# Shaping a nanobody against a DUF3969 family protein

The target is a DUF3969 family protein from Marininema halotolerans.

Target sequence: MKIEVNKKVEMEQLSLVICIGLLQAFKEGALTLEEIEQYFFSPYTAKKLEQIGLDKKITDIVWMGCELEDIASLIPGELNNEISSLINVSLKEIDKIKNKQLPDKLLR

Starting nanobody, numbered sequentially: EVQLQASGGGFVQPGGSLRLSCAASGATFRVLAMGWFRQAPGKEREFVSAIYTILGDRHYYADSVKGRFTISRDNSKNTVYLQMNSLRAEDTATYYCAWKHAGSETVSWAYWGQGTQVTVSS

Predicted starting complex, target first:
Amino acid sequence: MKIEVNKKVEMEQLSLVICIGLLQAFKEGALTLEEIEQYFFSPYTAKKLEQIGLDKKITDIVWMGCELEDIASLIPGELNNEISSLINVSLKEIDKIKNKQLPDKLLR
Amino acid sequence: EVQLQASGGGFVQPGGSLRLSCAASGATFRVLAMGWFRQAPGKEREFVSAIYTILGDRHYYADSVKGRFTISRDNSKNTVYLQMNSLRAEDTATYYCAWKHAGSETVSWAYWGQGTQVTVSS
Repeated sequence: MKIEVNKKVEMEQLSLVICIGLLQAFKEGALTLEEIEQYFFSPYTAKKLEQIGLDKKITDIVWMGCELEDIASLIPGELNNEISSLINVSLKEIDKIKNKQLPDKLLR
Repeated sequence: EVQLQASGGGFVQPGGSLRLSCAASGATFRVLAMGWFRQAPGKEREFVSAIYTILGDRHYYADSVKGRFTISRDNSKNTVYLQMNSLRAEDTATYYCAWKHAGSETVSWAYWGQGTQVTVSS
């Protein structure tokens, strides 16, 4: 399966949707922290999105997602609040993105 | 290269207060968090407090210091502070400041100061 996105606004929308989906799946116990890190919440992904030139708020969400392992280890009582906060910030960023055209189909 | 200079340690009686500071210089990498750890002789280094600077400042405390210690930073400087109130003998340790840095695969507390001694004794 291949997913292709060529327009910056669509890359930003998709990146935020991926963050929300992974964070919600982790919150509900459907995915592990290691799995969401492997999928998206890593310095590799954050740096790739920066190289593409995505909005800093979006790359910062990915960077903060990289901190969840540290929070889980050092300050576990804050983990659920931080997950919910990241989901909420991601939703607010989607609302700020005003794409007046329907996105292209993702699968290629 | 990031260089960290911690200061403000000393000797204090139980119930007393100290304020630690840690200034960074030479930072060319994105700083993800600034924090304080401590190590007493014969013990493992333990987390004390941190400010995570992504998406606005978030302040975190170990349960053992919550309500007694306050972490802050100077918005115009690369400096973090730890206000330590109601000090106890158990707070005696070398206090290290650390900056969190992103590597290629992980984020880590990669930069450490030399430490400052805090001794709480009657």

All structures and binding changes described here are computational predictions, not experimental observations.

## The CDR2 loop and its neighbors

What does L55I + K100Q do? The binder's L55 lies against target K57, D60, I61 and M64, while its K100 forms salt bridges with target E67 and D70. The pair is predicted to be tolerated, and the starting design remains the running best. I55 keeps most of the packing and Q100 hydrogen-bonds to both acids, so a neutral polar group seems able to replace the charge.

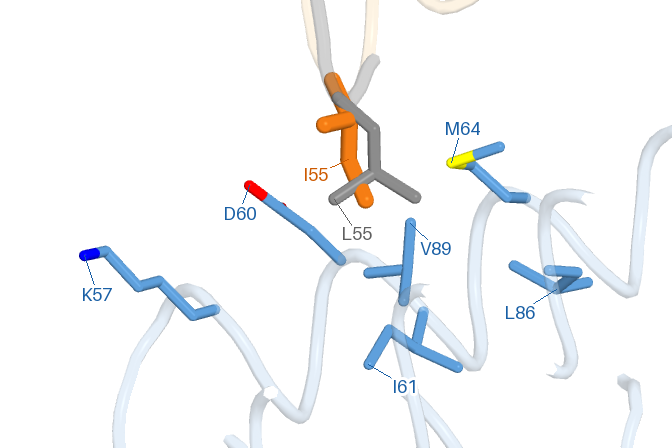
L55I beside target D60, I61 and M64, with the old side chain gray, the new one orange and target residues blue. These views use one predicted model apiece and draw its polar contacts as dashes; some don't hold up in repeat predictions, and the text doesn't count them.

How does L55A + V107T fare? It shortens the same leucine and adds a hydroxyl at CDR3's V107, which grazes target P43, W63, C66 and E67. This is predicted to be advantageous and becomes the running best. A55 still meets target D60 and M64, and T107 rests on P43. Threonine may suit this partly polar spot, though either mutation could be responsible.

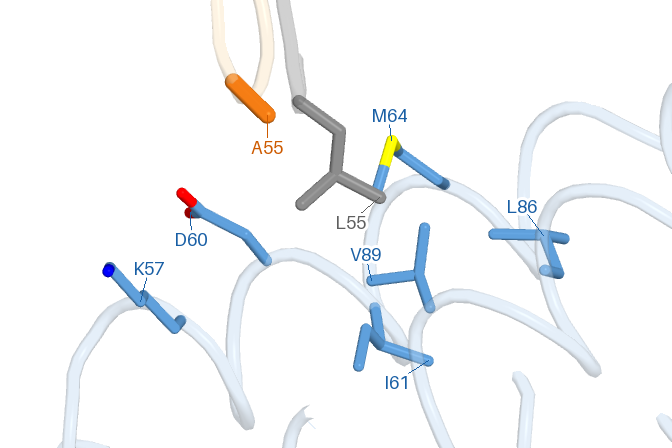
L55A near target D60 and M64.

What about F29L + A55L + R58S + T106S? Binder F29 has no lasting contact, A55 touches target D60 and M64, R58 lies on M64 and pairs with E67, and T106 brushes P43. The prediction is that the set is damaging. L55 regains its packing, but S58 loses hold of the target, making the missing arginine a plausible cause.

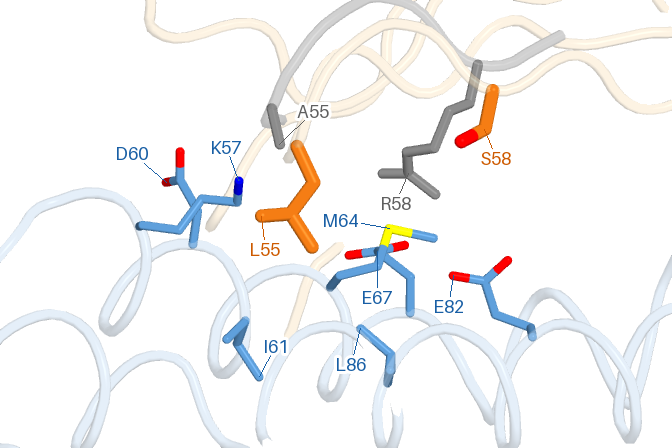
A55L and R58S with target D60, M64, E67 and E82.

Does I54P + H101F change anything? Binder I54 sits on target D60, W63 and M64, whereas H101 makes no consistent contact. The variant is predicted to be advantageous and takes over as the running best. P54 keeps the same partners, F101 stays off the target, and binder Y52 gains packing on target M64 and I71. Proline may stiffen CDR2 in a useful shape, although F101 could contribute indirectly.

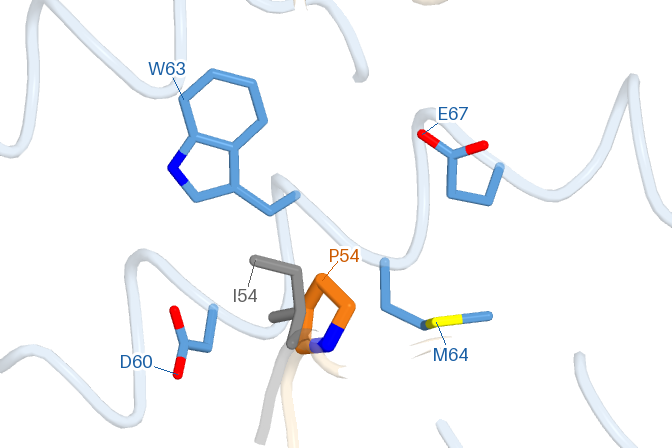
I54P against target D60, W63 and M64.

What follows from R30Q + A55F? Binder R30 pairs with target D60 near the like-charged K56, and A55 now touches D60 and I61. The combination is predicted to be severely damaging. Q30 lies on target W63 without the salt bridge. F55 reaches target L86 and V89, but binder Y52 loses packing on D70 and I71, suggesting that the ring may shift the loop.

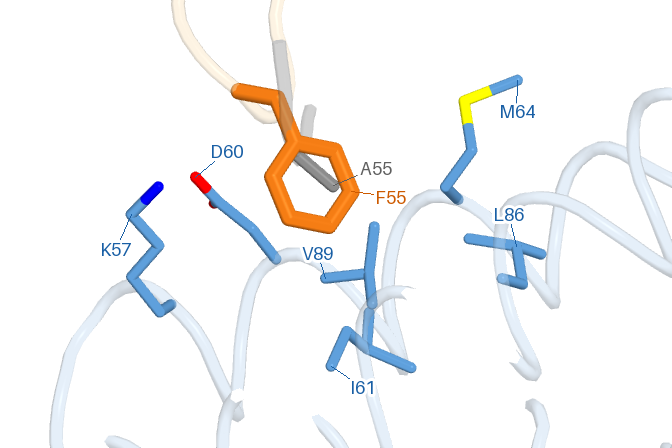
A55F among target D60, I61, L86 and V89.

How does P54I + T107L compare? Binder P54 rests on target D60, W63 and M64, and T107 now hydrogen-bonds to E67. Heavy damage is predicted. I54 keeps those neighbors, but binder Y52 loses the packing that arrived with proline, while L107 lies on target P43 and C66 with no bond to E67. Both loop shape and polarity may matter.

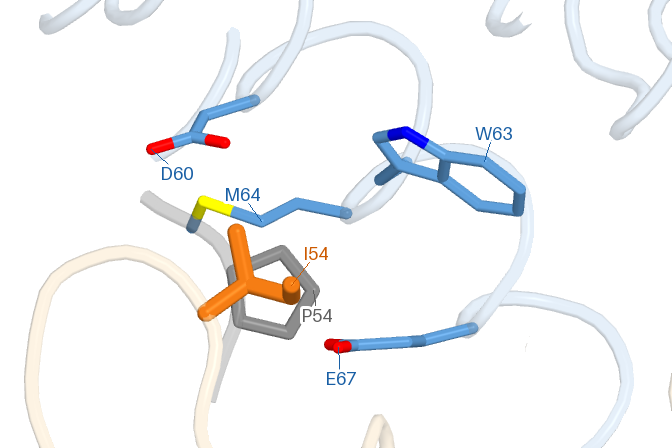
P54I beside target D60, W63 and M64.

## Around target E67 and the CDR3 loop

What happens with Y52T + K100Y + E105L + T107F? Binder Y52 covers target M64, E67, D70 and I71 and hydrogen-bonds to D70. K100 and T107 engage target E67, and E105 skims P43. This set is predicted to be highly damaging, and no reliable binding arrangement emerges. Replacing so many partners of the acidic patch probably leaves it poorly matched.

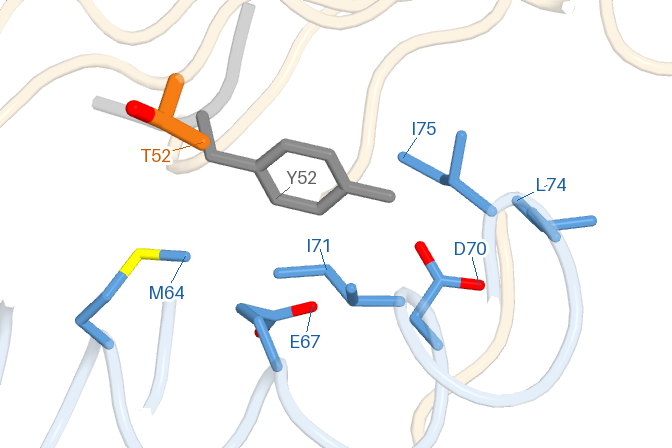
Y52T near target M64, E67, D70 and I71, with the variant laid onto the earlier design's pose.

Where does T106M + T107N lead? Binder T106 only brushes target P43, while T107 bonds to E67. The pair is predicted to be tolerated, leaving the running best in place. M106 remains peripheral and N107 preserves the hydrogen bond, which fits a preference for a compact polar residue at 107.

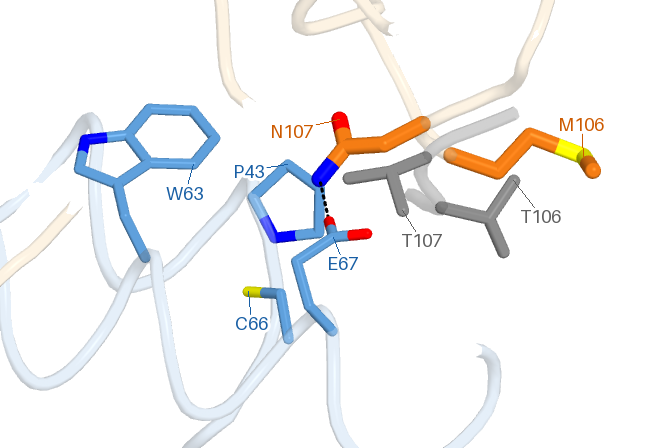
T107N and T106M near target P43 and E67.

And A55L + R58T + S104T + T106S? Binder A55 touches target D60 and I61, while R58 now lies on M64, pairs with E82 and hydrogen-bonds to S85. S104 and T106 skim the region around target P43. Predicted binding is essentially unchanged. T58 barely reaches target E82, but L55 adds packing on K57 and a backbone hydrogen bond to D60, perhaps offsetting the loss.

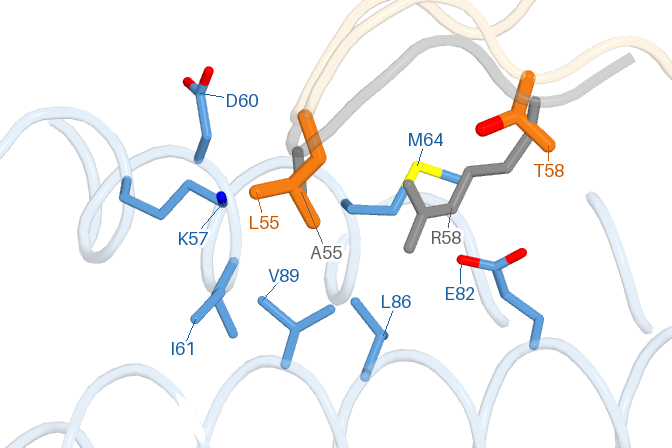
A55L and R58T with target K57, D60, I61 and E82.

What is the effect of P54L + K100L? Binder P54 sits on target D60, W63 and M64, and K100 pairs with E67. These mutations are predicted to be very damaging. L54 retains only target D60, and L100 touches E67 without complementing its charge. Unlike the earlier glutamine, leucine offers that acid no hydrogen bond, which may compound the poorer fit at 54.

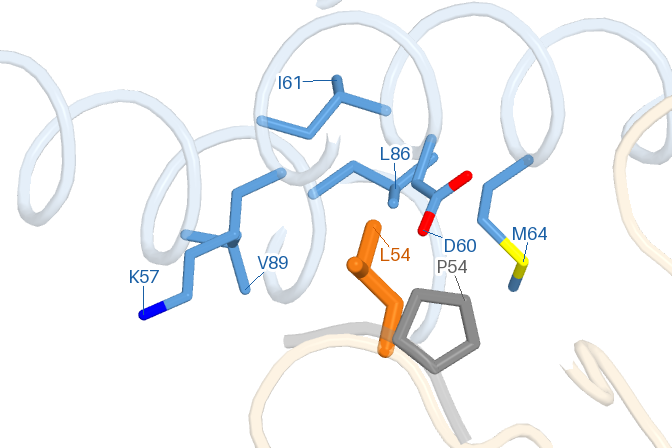
P54L near target D60, I61 and M64, with the old binder laid onto the new pose.

How does S104A + W109L turn out? Binder S104 grazes target P43, Y44 and K47, and W109 hydrogen-bonds to D70. The prediction is strongly damaging. A104 remains marginal, L109 has no stable contact, and binder K100 and T107 both lose interactions with target E67. The tryptophan probably both bonds to the target and supports CDR3.

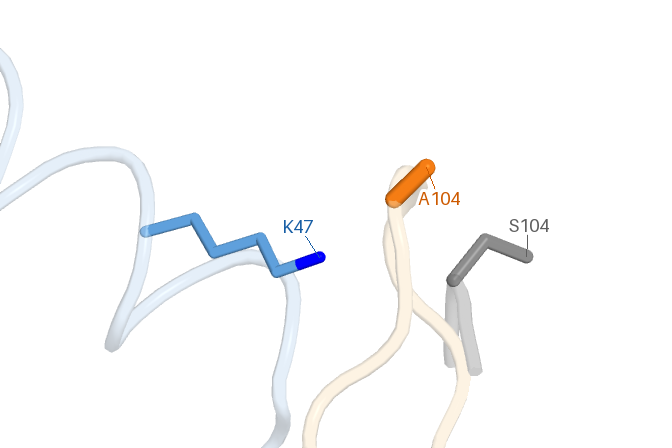
S104A near target K47, with the old binder laid onto the new pose.

What comes of A102R + G103A? Binder A102 rests on target W63, and G103's backbone bonds to K47. The variant is predicted to be tolerated and is not carried forward. R102 pairs with target D60, but binder R30 switches from D60 to E50 and A103 loses the backbone bond. The gains and losses may simply cancel.

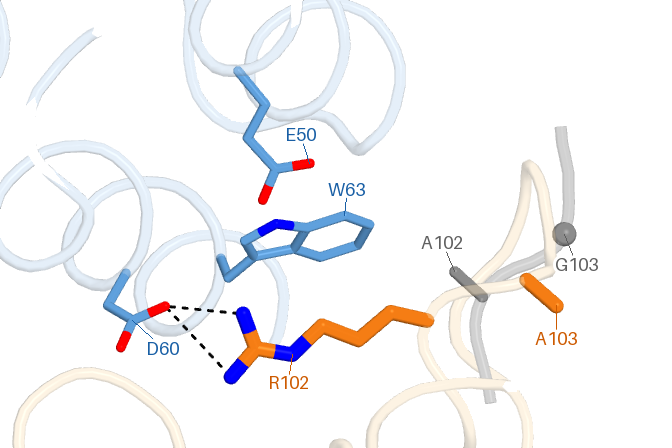
A102R and G103A near target E50, D60 and W63, with the old binder laid onto the new pose.

## Across both loops

How does Y52K + R58N perform? Binder Y52 spans target M64, E67, D70 and I71, while R58 engages M64, E82 and S85. The pair is predicted to be damaging. K52 keeps the packing partners and forms salt bridges with target E67 and D70, but N58 falls out of contact. Added charge at 52 apparently cannot make up for losing the ring and the arginine together.

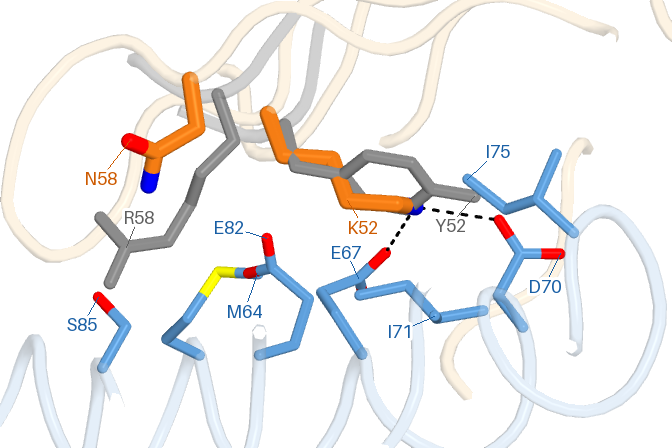
Y52K and R58N with target E67, D70, E82 and S85.

Does G103A + E105L matter? Binder G103 bonds through its backbone to target K47, and E105 just reaches P43. This is predicted to be neutral, so the running best stands. A103 only grazes target K47 and L105 makes no lasting contact, suggesting that this stretch of CDR3 contributes little.

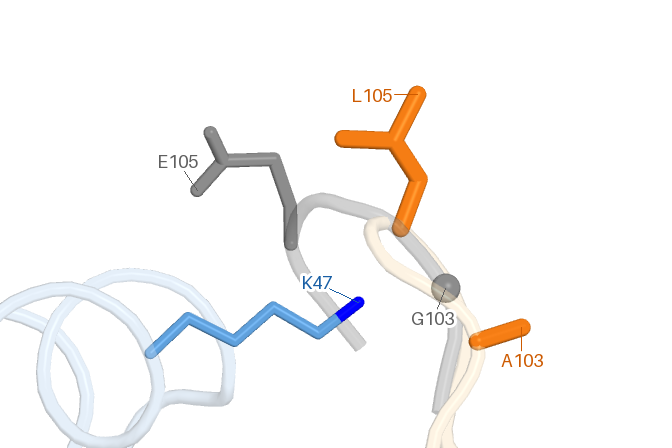
G103A and E105L near target K47, with the old binder laid onto the new pose.

What about A55K + R58S? Binder A55 touches target D60 and I61, and R58 holds E82 and S85. The exchange is predicted to be damaging. K55 takes over the bonds to target E82 and S85 but leaves D60 and I61, while S58 scarcely reaches E82. One lysine seemingly cannot do the work of both positions.

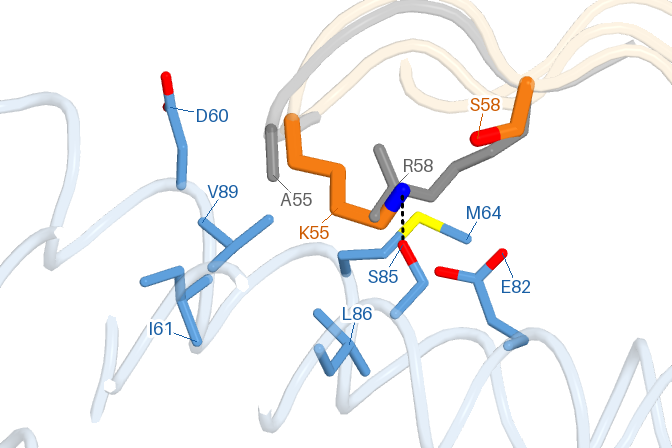
A55K and R58S among target D60, I61, E82 and S85.

What does L32P + Y52T bring? CDR1's L32 lies on target W63, and binder Y52 covers the patch from M64 to I71. Severe damage is predicted, with no dependable placement on the target. Threonine is probably too short to replace the ring, and proline may also distort CDR1.

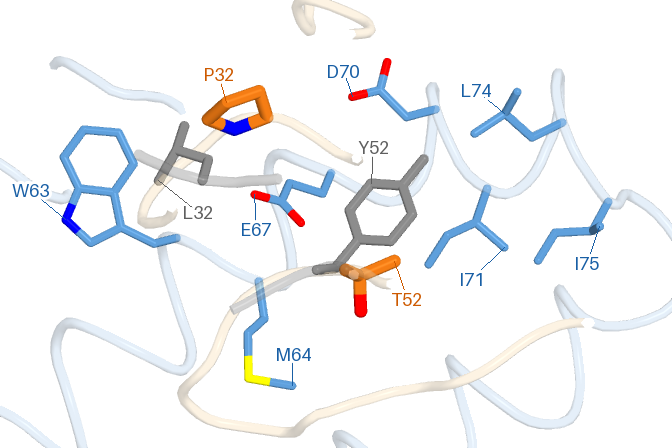
Y52T and L32P near target W63, M64, E67 and D70.

How does Y52F + P54T fare? Binder Y52's hydroxyl bonds to target D70, and P54 sits on D60, W63 and M64. The variant is predicted to be greatly damaging. F52 loses that bond and its packing on target M64 and I71, while T54 trades D60 and M64 for E67. The hydroxyl, the proline's rigidity or both may be needed.

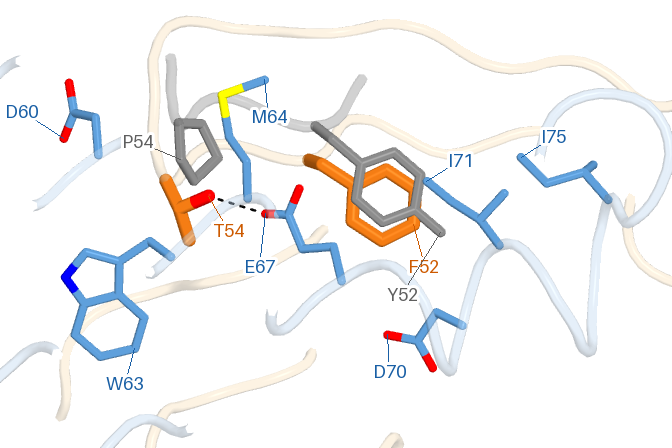
Y52F and P54T with target W63, M64, E67 and D70.

What results from A55L + G103D + T106K + A110K? Binder A55 touches target D60 and I61, G103 bonds to K47, T106 brushes P43, and A110 has no regular partner. The set is predicted to be advantageous and becomes the running best. L55 adds packing on target K57 and a backbone bond to D60, this time with R58 retained. The new charged residues make little or no contact, so any contribution from them is unexplained.

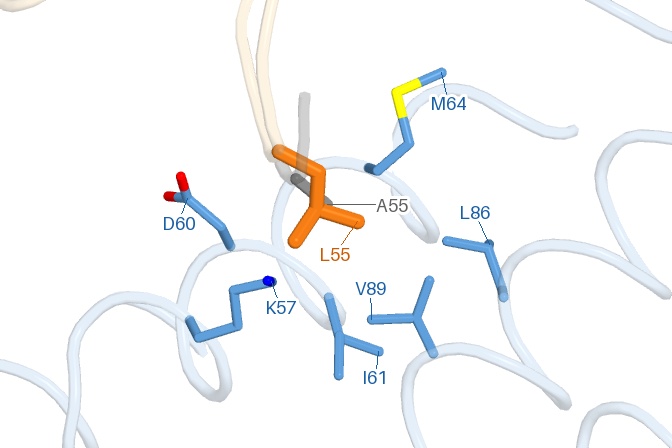
A55L against target K57, D60 and I61.

## The resulting interface

That last variant is the overall best, predicted to bind far better than the start. It carries I54P + H101F + G103D + T106K + V107T + A110K, with leucine restored at 55.

Final nanobody: EVQLQASGGGFVQPGGSLRLSCAASGATFRVLAMGWFRQAPGKEREFVSAIYTPLGDRHYYADSVKGRFTISRDNSKNTVYLQMNSLRAEDTATYYCAWKFADSEKTSWKYWGQGTQVTVSS

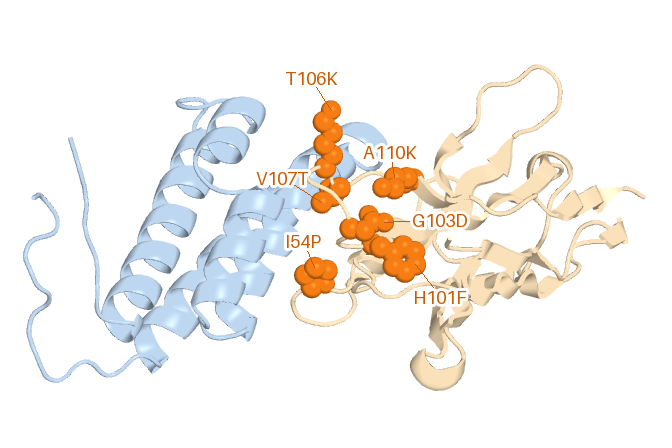
The whole final complex, with the target pale blue, the binder pale orange and side chains that differ from the start as orange spheres.

The predictions favor a binder that covers target W63 and M64 while giving polar partners to the surrounding acids. Since mutations came in groups, individual preferences remain inferences. At the center, they favor tyrosine at binder 52, proline at 54, and leucine or alanine at 55. Target E67 and D70 are best met by lysine or glutamine at 100, threonine or asparagine at 107, and tryptophan at 109. Arginines at binder 30 and 58 pair with target D60 and E82, while the untested framework residues F37, F47 and Y60 cover the region around target L74 and I75. Binder positions 103 to 106 appear more forgiving.

The predictions argue against replacing Y52, P54 or W109, putting phenylalanine or lysine at 55, or placing bulky, greasy side chains at 100 and 107. Shortening R58 is also risky, having been tolerated only in the variant with threonine there.